# Reading an Antibody Interface on Acylphosphatase

The target is an acylphosphatase from Planctomycetota. Its binding site spans helical surface and neighbouring strands and loops, and the binder is an antibody Fv with a heavy chain (HC) and a light chain (LC). All structures and binding outcomes here come from computation, and none from measurement.

Target sequence: MVNSKLEKTAKHIIFIGRVQGIGFRFTALNIANRCQLTGLVRNLSDGSVEMIANGYPDDIDDCVRDIKESFAGYIRETRIEEITPKTEYKDFKITF

Starting design: VH: QVQLQESGGGLVQPRGSLKLSCAASGFEFEHFSMNWVRQAPGKGLEWVARIRTKRLNYATYYADSVRDRFTISRDDSQSMLYLQMNNLKTEDTGIYYCVRSYSMYVFLYWGQGTTLTVSS VL: DIQLTQSPSSLAVSAGEKVTMNCKSSQNLYDDVLQENLLAWYRQKPGQSPKLLIYWGSTRHSGVPDRFTGSGSGTDFTLTISSVQAEDLAVYYCKQSRNLSTFGGGTKLEIK

Co-folded model of the target and the binder:
């Protein structure tokens, strides 16, 4: 489908490494808000951090870049998947 | 539908000046980076300039070939993109396209172009 | 400054034939932050504005026919048209976006 009227997109992101217990989620929240994103960030039971980011494509990409720069050396692997935007997110929150 | 309409091209003498305009409609103009791309007659494409959004303080970027001679600007309230071109050279001759990125890395929507001819 | 070299500069084939064209970058285009190759392919039909075909090296833009395939990574990229059709008469450009933006010189495809 070629719907060029869609302005926003979304990404599902998993950060793997020494990413829990270091202020990661709080920093990601601040960066996501500066990038005007909606969604969530949360710790997963396997020690990774999950993020869902909705917004304009460049805003999402800038957010990912800023997070990875802030935590260089702590993130061992990042998995990124473009997904259908979730309209129910009104802000960006840390969830549990 | 997304539309980009360039205007303001014409014939100009070397060292002259000209301002191109691009009227945008059908999308939330203020949320997208905008670019100018040119094409000399019978030649390939050359990216000229980019301007980011208000979130990024309207940061601008230029190809070396036009740095300090061209100024890209935008008016989000009117959904307009501009290119002020000073000290024009014959090698600036070509078709100038207004381009909306999907992202900074992907040029998705292109206008029909406006033609600049720099000739004595 | 990142330079892109496209080859061949031109070629002519019959409808239904397979076409391969190449884009070589002077620098690695893989962005490890975004985990994508920052290379796109554009088609410019005679008298028309360019249109996006492929981005991130291999992702087809919506509505682009399956006969168009982008492949490669790093410095070497390929656009393949598996069964050329008459409407594929165009010049094809690659573009990098790792450092500003730079286009290759283009490959002109003619249909015999």
């Amino acid at each position: 489908m070629v719907n060029s009227k869609l302005e926003k997109t979304a990404k599902h992101i998993i950060f793997i490494g020494r990413v829990q217990g270091i202020g990661f989620r709080f920093t990601a929240l601040n960066i996501a808000n500066r990038c005007q994103l909606t969604g969530l960030v949360r710790n997963l039971s396997d020690g990774s951090v999950e993020m869902i980011a909705n917004g304009y494509p460049d805003d999402i990409d800038d957010c990912v870049r800023d997070i990875k720069e802030s935590f260089a050396g702590y993130i061992r692997e990042t998995r990124i998947e473009e997904i259908t935007p979730k309209t129910e997110y009104k802000d960006f929150k840390i969830t549990f | 539908q997304v539309q980009l309409q360039e205007s303001g091209g014409g014939l100009v003498q070397p060292r002259g000046s000209l301002k191109l305009s691009c009227a945008a409609s059908g999308f939330e103009f203020e949320h997208f980076s905008m670019n100018w791309v040119r094409q000399a007659p019978g030649k390939g494409l050359e990216w000229v300039a980019r301007i980011r959004t208000k979130r990024l303080n309207y940061a601008t970027y230029y190809a070396d070939s036009v740095r300090d001679r061209f100024t890209i600007s935008r008016d989000d309230s009117q959904s307009m993109l501009y290119l002020q071109m000073n000290n024009l050279k014959t090698e600036d001759t070509g078709i100038y396209y207004c381009v909306r990125s999907y992202s900074m890395y992907v040029f998705l929507y292109w206008g029909q172009g406006t033609t600049l001819t720099v000739s004595s | 400054d990142i330079q892109l070299t496209q080859s061949p500069s031109s070629l002519a084939v019959s409808a239904g034939e397979k076409v391969t064209m190449n884009c070589k970058s002077s620098q690695n285009l893989y962005d490890d932050v975004l985990q994508e190759n920052l290379l796109a392919w554009y088609r410019q039909k005679p008298g028309q504005s360019p249109k996006l075909l492929i981005y991130w090296g291999s992702t087809r833009h919506s509505g682009v026919p399956d006969r168009f395939t982008g492949s490669g990574s790093g410095t070497d990229f390929t656009l393949t048209i598996s069964s050329v059709q008459a409407e594929d008469l165009a010049v094809y450009y690659c573009k990098q976006s790792r450092n500003l933006s730079t286009f290759g010189g283009g490959t002109k495809l003619e249909i015999k």

Numbering runs sequentially along each chain. Binder residues carry HC or LC; all others belong to the target. The site includes acidic Glu7, Asp58, Asp59, Asp61, Asp62 and Glu82, basic Arg65 and Lys68, and uncharged Tyr56, Pro57, Val64, Thr78 and Ile80. Each mutant is made from, and compared with, the current lead, initially the starting design.

## LC Gly57→Ala

Problem: What verdict would you give this mutation for binding the target?

Solution: Neutral; predicted binding is about flat. Neither glycine nor alanine at this CDR-L2 position makes a steady target contact, so the added methyl group probably has nothing to act on. The current lead stays.

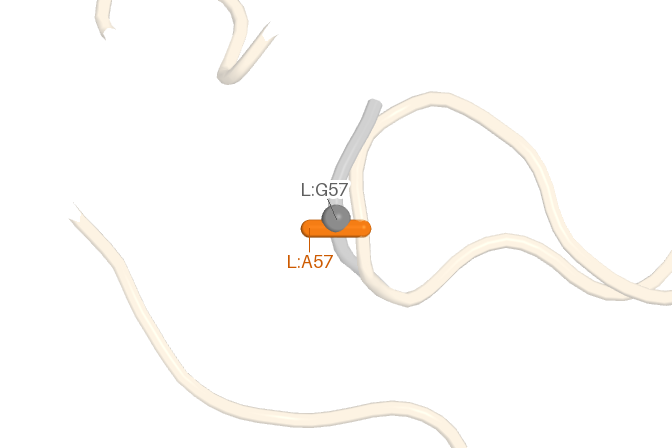
LC Gly57→Ala, with no target residue near enough to draw; close-ups show old side chains in gray, new ones in orange and target residues in blue. Here and below, any dashes link polar atoms that lie close in one sampled model; a bond that most other predictions lack is treated as absent in the text.

## LC Leu34→Arg

Problem: Would you expect this mutation to loosen the binder's hold?

Solution: Yes, the predicted hold loosens greatly. In CDR-L1, leucine rests against Asp61. Arginine keeps that contact and adds a salt bridge, but also brings positive charge close to Arg65, while HC Arg52 loses its bridge to Asp58. These costs plausibly outweigh the new pairing, and leucine stays.

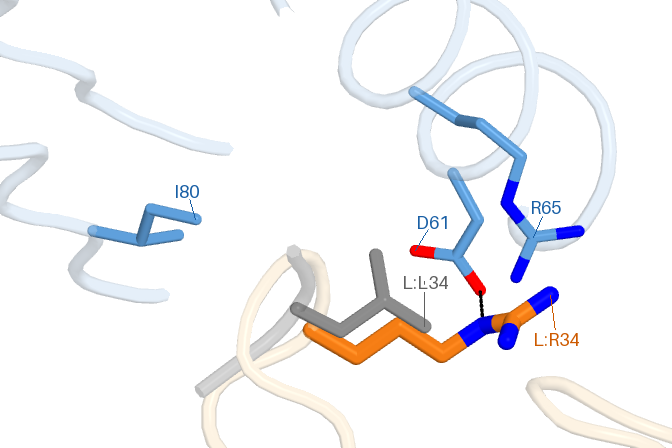
LC Leu34→Arg with target Asp61, Arg65 and Ile80.

## HC Tyr102→Val/HC Ser103→Asp/LC Gln35→Asp

Problem: Is this mutant beneficial, detrimental or neutral?

Solution: Strongly detrimental, by prediction, and it is dropped. In the current lead's CDR-H3, HC Tyr102 lies against Pro57 and hydrogen-bonds to Glu82, while HC Ser103 grazes Pro57, Asp58 and Asp61. LC Gln35, in CDR-L1, contacts Thr78 and bonds to its backbone. The mutant has no reliable pose. Adding an aspartate beside target acids could be costly, but the three mutations cannot be separated here.

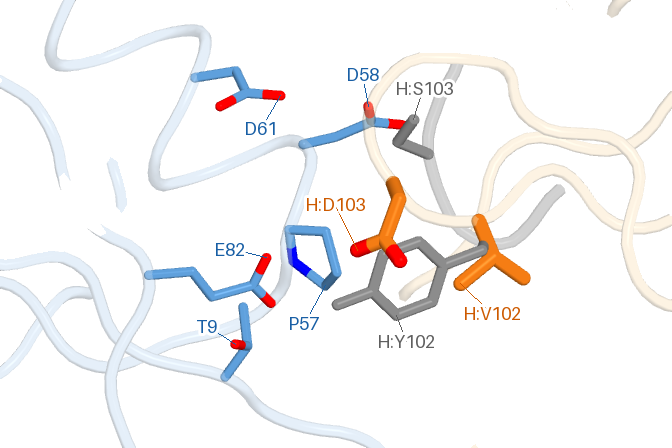
HC Tyr102→Val/HC Ser103→Asp laid onto the earlier pose, with target Pro57, Asp58, Asp61 and Glu82.

## HC Tyr102→Val

Problem: What is your verdict on this mutation alone?

Solution: Unfavourable; predicted binding falls sharply. Valine replaces the Pro57 packing and Glu82 hydrogen bond with faint contacts to Leu6 and Asp58. The pose shifts, breaking links from HC Arg52 to Asp58, HC Tyr105 to Arg65 and the LC Val33 backbone to Lys68. Tyrosine's ring and hydroxyl seem to position the whole binder, so it stays.

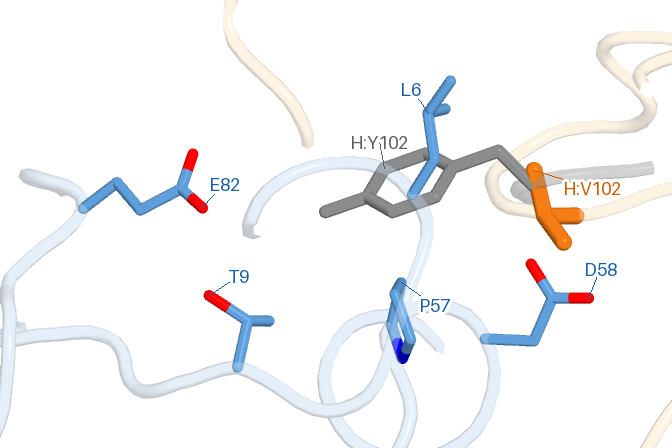
HC Tyr102→Val with target Leu6, Pro57, Asp58 and Glu82.

## HC Met104→Lys

Problem: Should this mutation weaken the binder's grip?

Solution: Yes, the modelled grip weakens. This CDR-H3 methionine bonds to Asp58 through its backbone. Lysine loses that bond and puts its charge near Arg65, which also loses its hydrogen bond from HC Tyr105. HC Ser103 gains a bond to Asp61, but repulsion from Arg65 may matter more. The mutation is not kept.

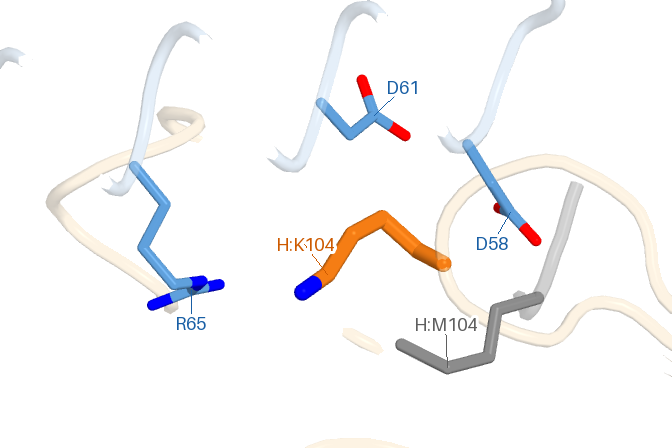
HC Met104→Lys with target Asp58, Asp61 and Arg65.

## HC Ser103→Arg

Problem: Which label fits: beneficial, detrimental or neutral?

Solution: Detrimental, as computed. Where serine only brushes the target, arginine packs against Pro57 and forms a salt bridge with Glu82; LC Asp32 also gains one with Lys68. However, HC Tyr105 loses its bond to Arg65, and LC Val33 loses both its packing and its backbone bond with Lys68. Fitting the long side chain apparently disturbs more than it adds, so serine stays.

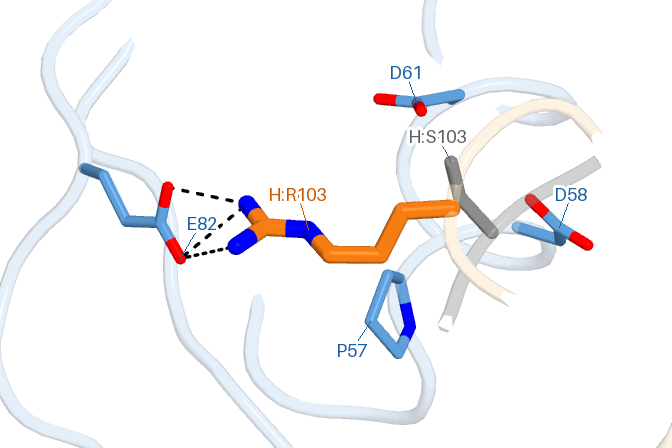
HC Ser103→Arg with target Pro57, Asp58, Asp61 and Glu82.

## HC Phe32→Glu

Problem: How would you judge this mutation for binding?

Solution: Unfavourable; predicted binding drops steeply. The CDR-H1 phenylalanine sits against Glu7 and Tyr56, whereas the mutant finds no dependable pose. Glutamate removes the aromatic surface and would place one acid beside another, either of which could explain the result. Phenylalanine stays.

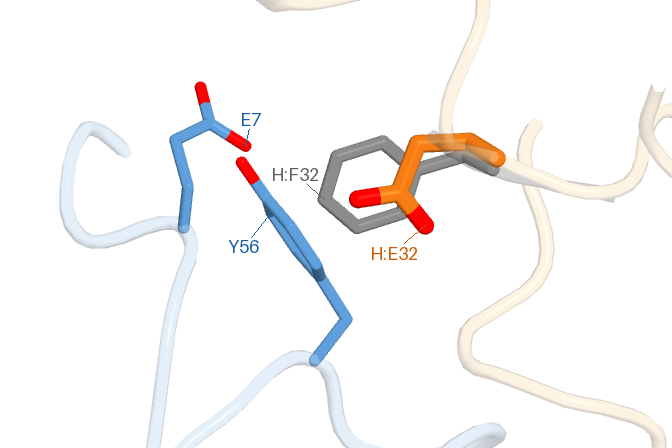
HC Phe32→Glu laid onto the earlier pose, with target Glu7 and Tyr56.

## HC Ser33→Leu

Problem: Do you expect a looser hold from this mutation?

Solution: Yes, it is predicted to loosen. Both residues make only glancing contact with Asp58 from CDR-H1, but in the mutant HC Arg52 loses its salt bridge to Asp58 and LC Gln35 its packing on Thr78. A bulky, nonpolar group may crowd the charged pair. Serine is retained.

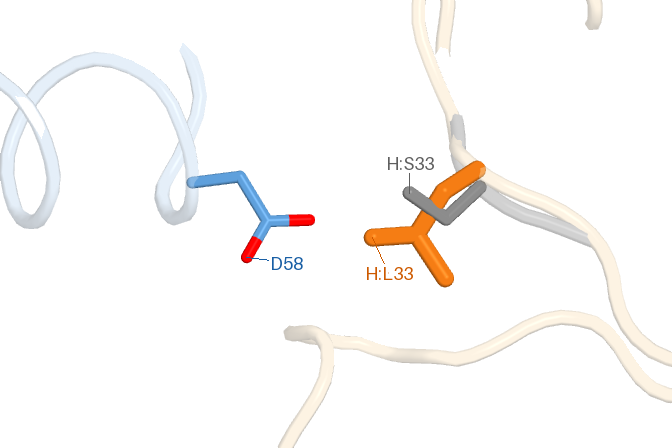
HC Ser33→Leu with target Asp58.

## LC Leu38→Phe

Problem: Would you call this beneficial, detrimental or neutral?

Solution: Beneficial in the prediction, and this mutant becomes the current lead. The CDR-L1 leucine has no steady target contact, and phenylalanine only skims Arg65, while LC Val33 loses packing against Val64 and Lys68. The contacts do not explain the gain, though the ring might help support the loop.

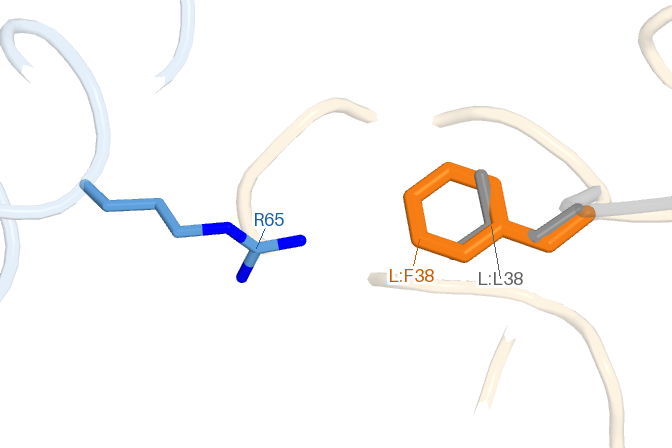
LC Leu38→Phe with target Arg65.

## HC Glu28→Ile/HC His31→Tyr

Problem: What verdict does this CDR-H1 pair deserve?

Solution: Unfavourable; computed binding goes far down. Glutamate lightly touches Tyr56 in the current lead, while isoleucine packs against Ser4 instead. Tyrosine rests on Tyr56, as histidine does. The HC Met104 backbone bond moves from Asp58 to Asp61, and LC Val33 regains packing on Lys68. These changes do not clearly account for so large a loss, and neither mutation can be singled out. Both are discarded.

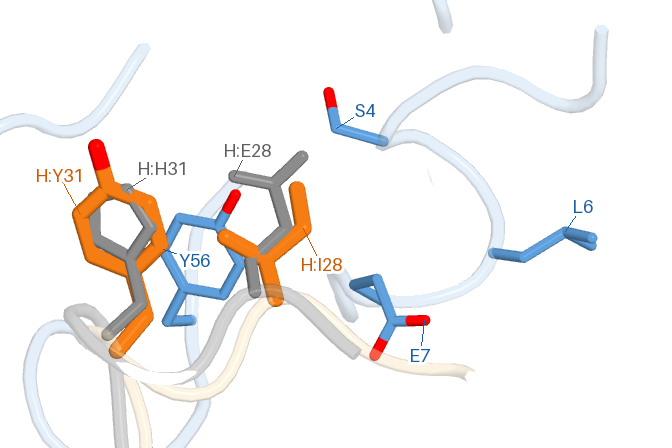
HC Glu28→Ile/HC His31→Tyr with target Ser4, Glu7 and Tyr56.

## HC Arg55→Gln/LC Asp31→Gln/LC Leu34→Tyr

Problem: Would these mutations loosen the binder's hold?

Solution: Yes, severely in the model, so none is kept. In the current lead, HC Arg55 of CDR-H2 forms salt bridges with Asp59 and Asp62 and lies against Cys35 and Gln36. LC Asp31 pairs with Arg65, and LC Leu34 packs against Asp61, Val64 and Arg65. The mutant has no trustworthy pose. Neutral glutamines cannot make salt bridges, a likely cost, although the bulkier tyrosine may also contribute.

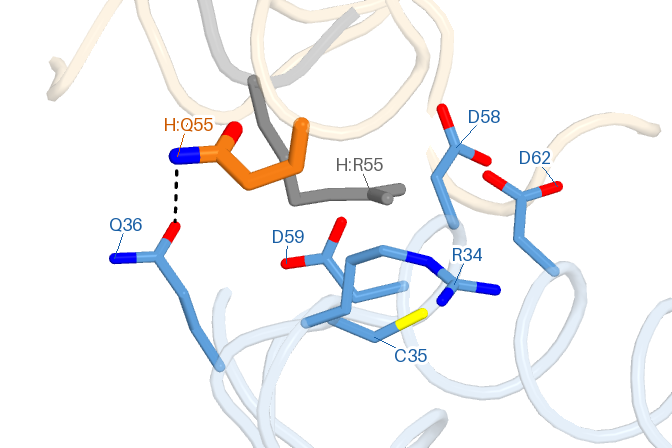
HC Arg55→Gln with target Cys35, Gln36, Asp59 and Asp62.

## LC Gln35→Arg

Problem: Which is it: beneficial, detrimental or neutral?

Solution: Detrimental, by prediction. Arginine preserves glutamine's packing and backbone bond with Thr78 but loses the hydrogen bond to Lys68 seen in the current lead. HC Glu28 and HC Phe32 gain packing, while HC Arg55 loses contact with Gln36 and HC Met104 its backbone bond to Asp58. A positive side chain may be a poor neighbour for Lys68. The current lead stands.

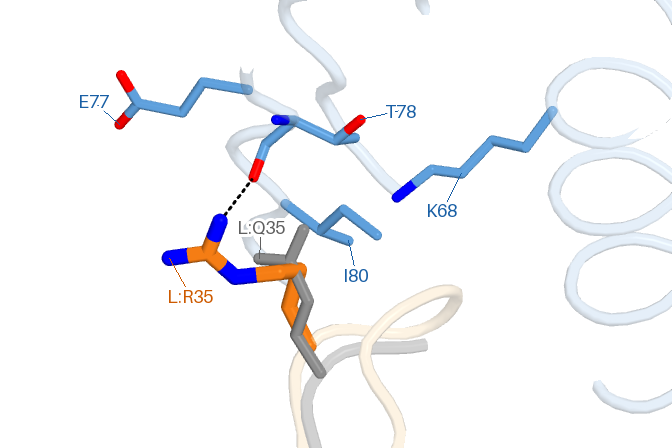
LC Gln35→Arg with target Lys68, Thr78 and Ile80.

## HC Phe27→Tyr/HC Met104→Gln

Problem: What is your verdict on this pair?

Solution: Favourable; predicted binding goes up, and both mutations enter the current lead. In CDR-H1, tyrosine just brushes Glu7, as phenylalanine does. Glutamine retains methionine's packing and backbone bond with Asp58, while HC Ser33 loses a hydrogen bond to that residue. Unlike lysine, glutamine offers polarity without charge, which may suit this spot. Still, the contacts show no clear source for the gain, and neither mutation is tested alone.

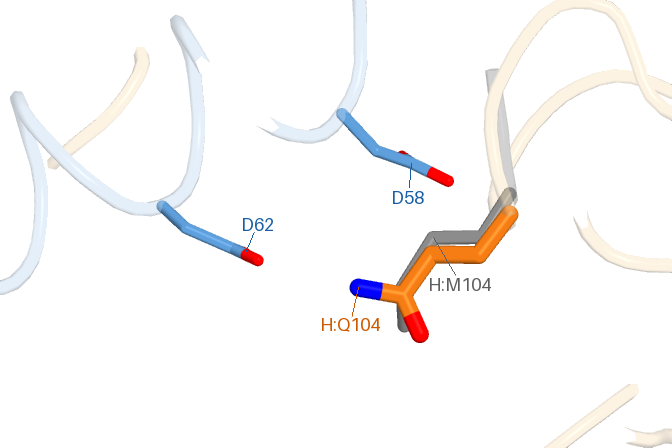
HC Met104→Gln with target Asp58 and Asp62.

## LC Asn37→Glu

Problem: Is this mutation likely to loosen the hold?

Solution: No, the modelled hold is essentially unchanged. Neither residue keeps a target contact from this CDR-L1 position, so the new charge seems to find no partner. The current lead keeps asparagine.

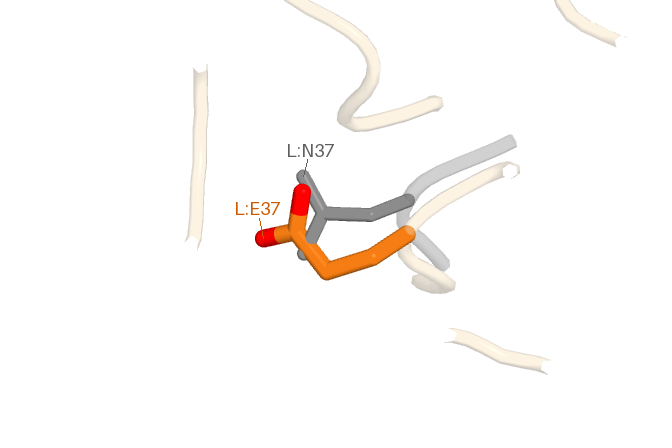
LC Asn37→Glu, with no target residue near enough to draw.

## HC Val106→Ile/LC Gln35→Leu/LC Asn37→Glu

Problem: Which label would you choose: beneficial, detrimental or neutral?

Solution: Beneficial, as modelled, and all three join the current lead. LC Leu35 gives up glutamine's bond to the Thr78 backbone but packs against both Thr78 and Ile80, a natural setting for a nonpolar side chain. HC position 106, in CDR-H3, and LC position 37 lack steady target contacts before and after. The added packing is a plausible cause, since LC Asn37→Glu is neutral alone, but the isoleucine could act indirectly.

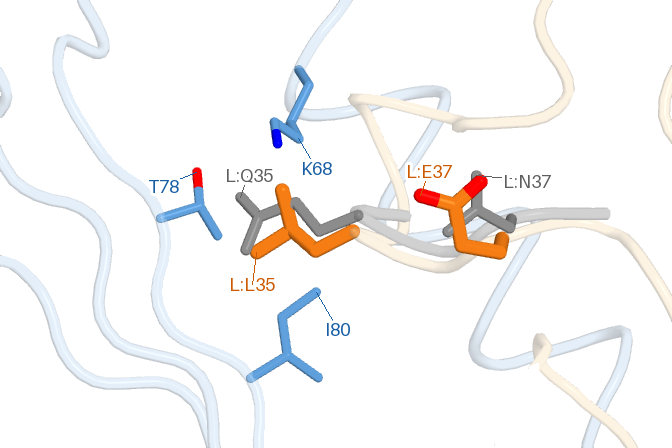
LC Gln35→Leu/LC Asn37→Glu with target Lys68, Thr78 and Ile80.

## HC Ser103→Gly/HC Tyr105→Arg

Problem: How do you judge this CDR-H3 pair for binding?

Solution: Unfavourable; predicted binding goes down. Glycine still grazes Pro57 and Asp58 but no longer Asp61. Tyrosine's hydrogen bond to Arg65 disappears, arginine finds no lasting contact, and HC Gln104 loses its packing on Asp58. Repulsion from Arg65 or a more flexible loop could be responsible. Neither mutation is carried forward.

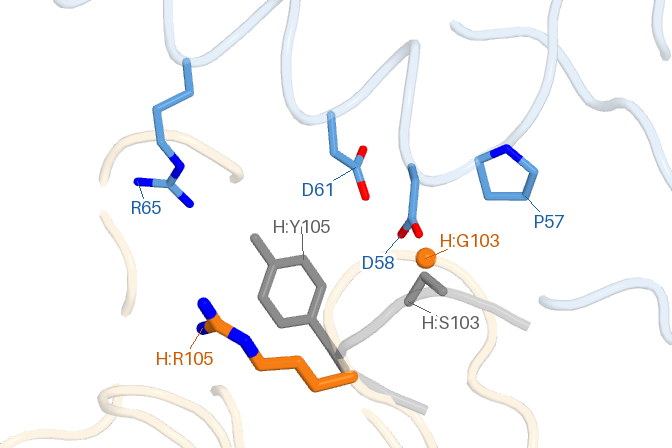
HC Ser103→Gly/HC Tyr105→Arg with target Pro57, Asp58, Asp61 and Arg65.

## What this target wants

The best design carries HC Phe27→Tyr/HC Met104→Gln/HC Val106→Ile/LC Gln35→Leu/LC Asn37→Glu/LC Leu38→Phe. It is predicted to bind far better than the starting design, with a confidently modelled interface.

Final design: VH: QVQLQESGGGLVQPRGSLKLSCAASGYEFEHFSMNWVRQAPGKGLEWVARIRTKRLNYATYYADSVRDRFTISRDDSQSMLYLQMNNLKTEDTGIYYCVRSYSQYIFLYWGQGTTLTVSS VL: DIQLTQSPSSLAVSAGEKVTMNCKSSQNLYDDVLLEEFLAWYRQKPGQSPKLLIYWGSTRHSGVPDRFTGSGSGTDFTLTISSVQAEDLAVYYCKQSRNLSTFGGGTKLEIK

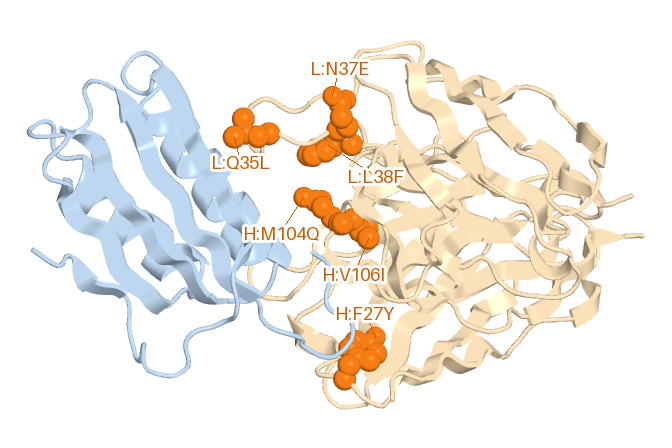
The final complex, with the target pale blue, the binder pale orange and side chains that differ from the start as orange spheres.

The predictions favor keeping complementary charges: HC Arg52 and HC Arg55 against Asp58, Asp59 and Asp62, and LC Asp31 against Arg65. They favor aromatics at HC Phe32, against Glu7 and Tyr56, and HC Tyr102, against Pro57 and Glu82. HC Glu28 and HC His31 also meet Tyr56, and HC Tyr105 hydrogen-bonds to Arg65.

The favored designs keep serine at HC positions 33 and 103, an uncharged residue at HC position 104 and phenylalanine at LC position 38. Nonpolar LC Val33, LC Leu34 and LC Leu35 cover the stretch from Asp61 and Val64 to Thr78 and Ile80.

The predictions disfavor removing those aromatics, crowding the serine positions and adding positive charge near Arg65 or Lys68. Even beside so many acids, a new salt bridge can accompany weaker predicted binding when established contacts are lost.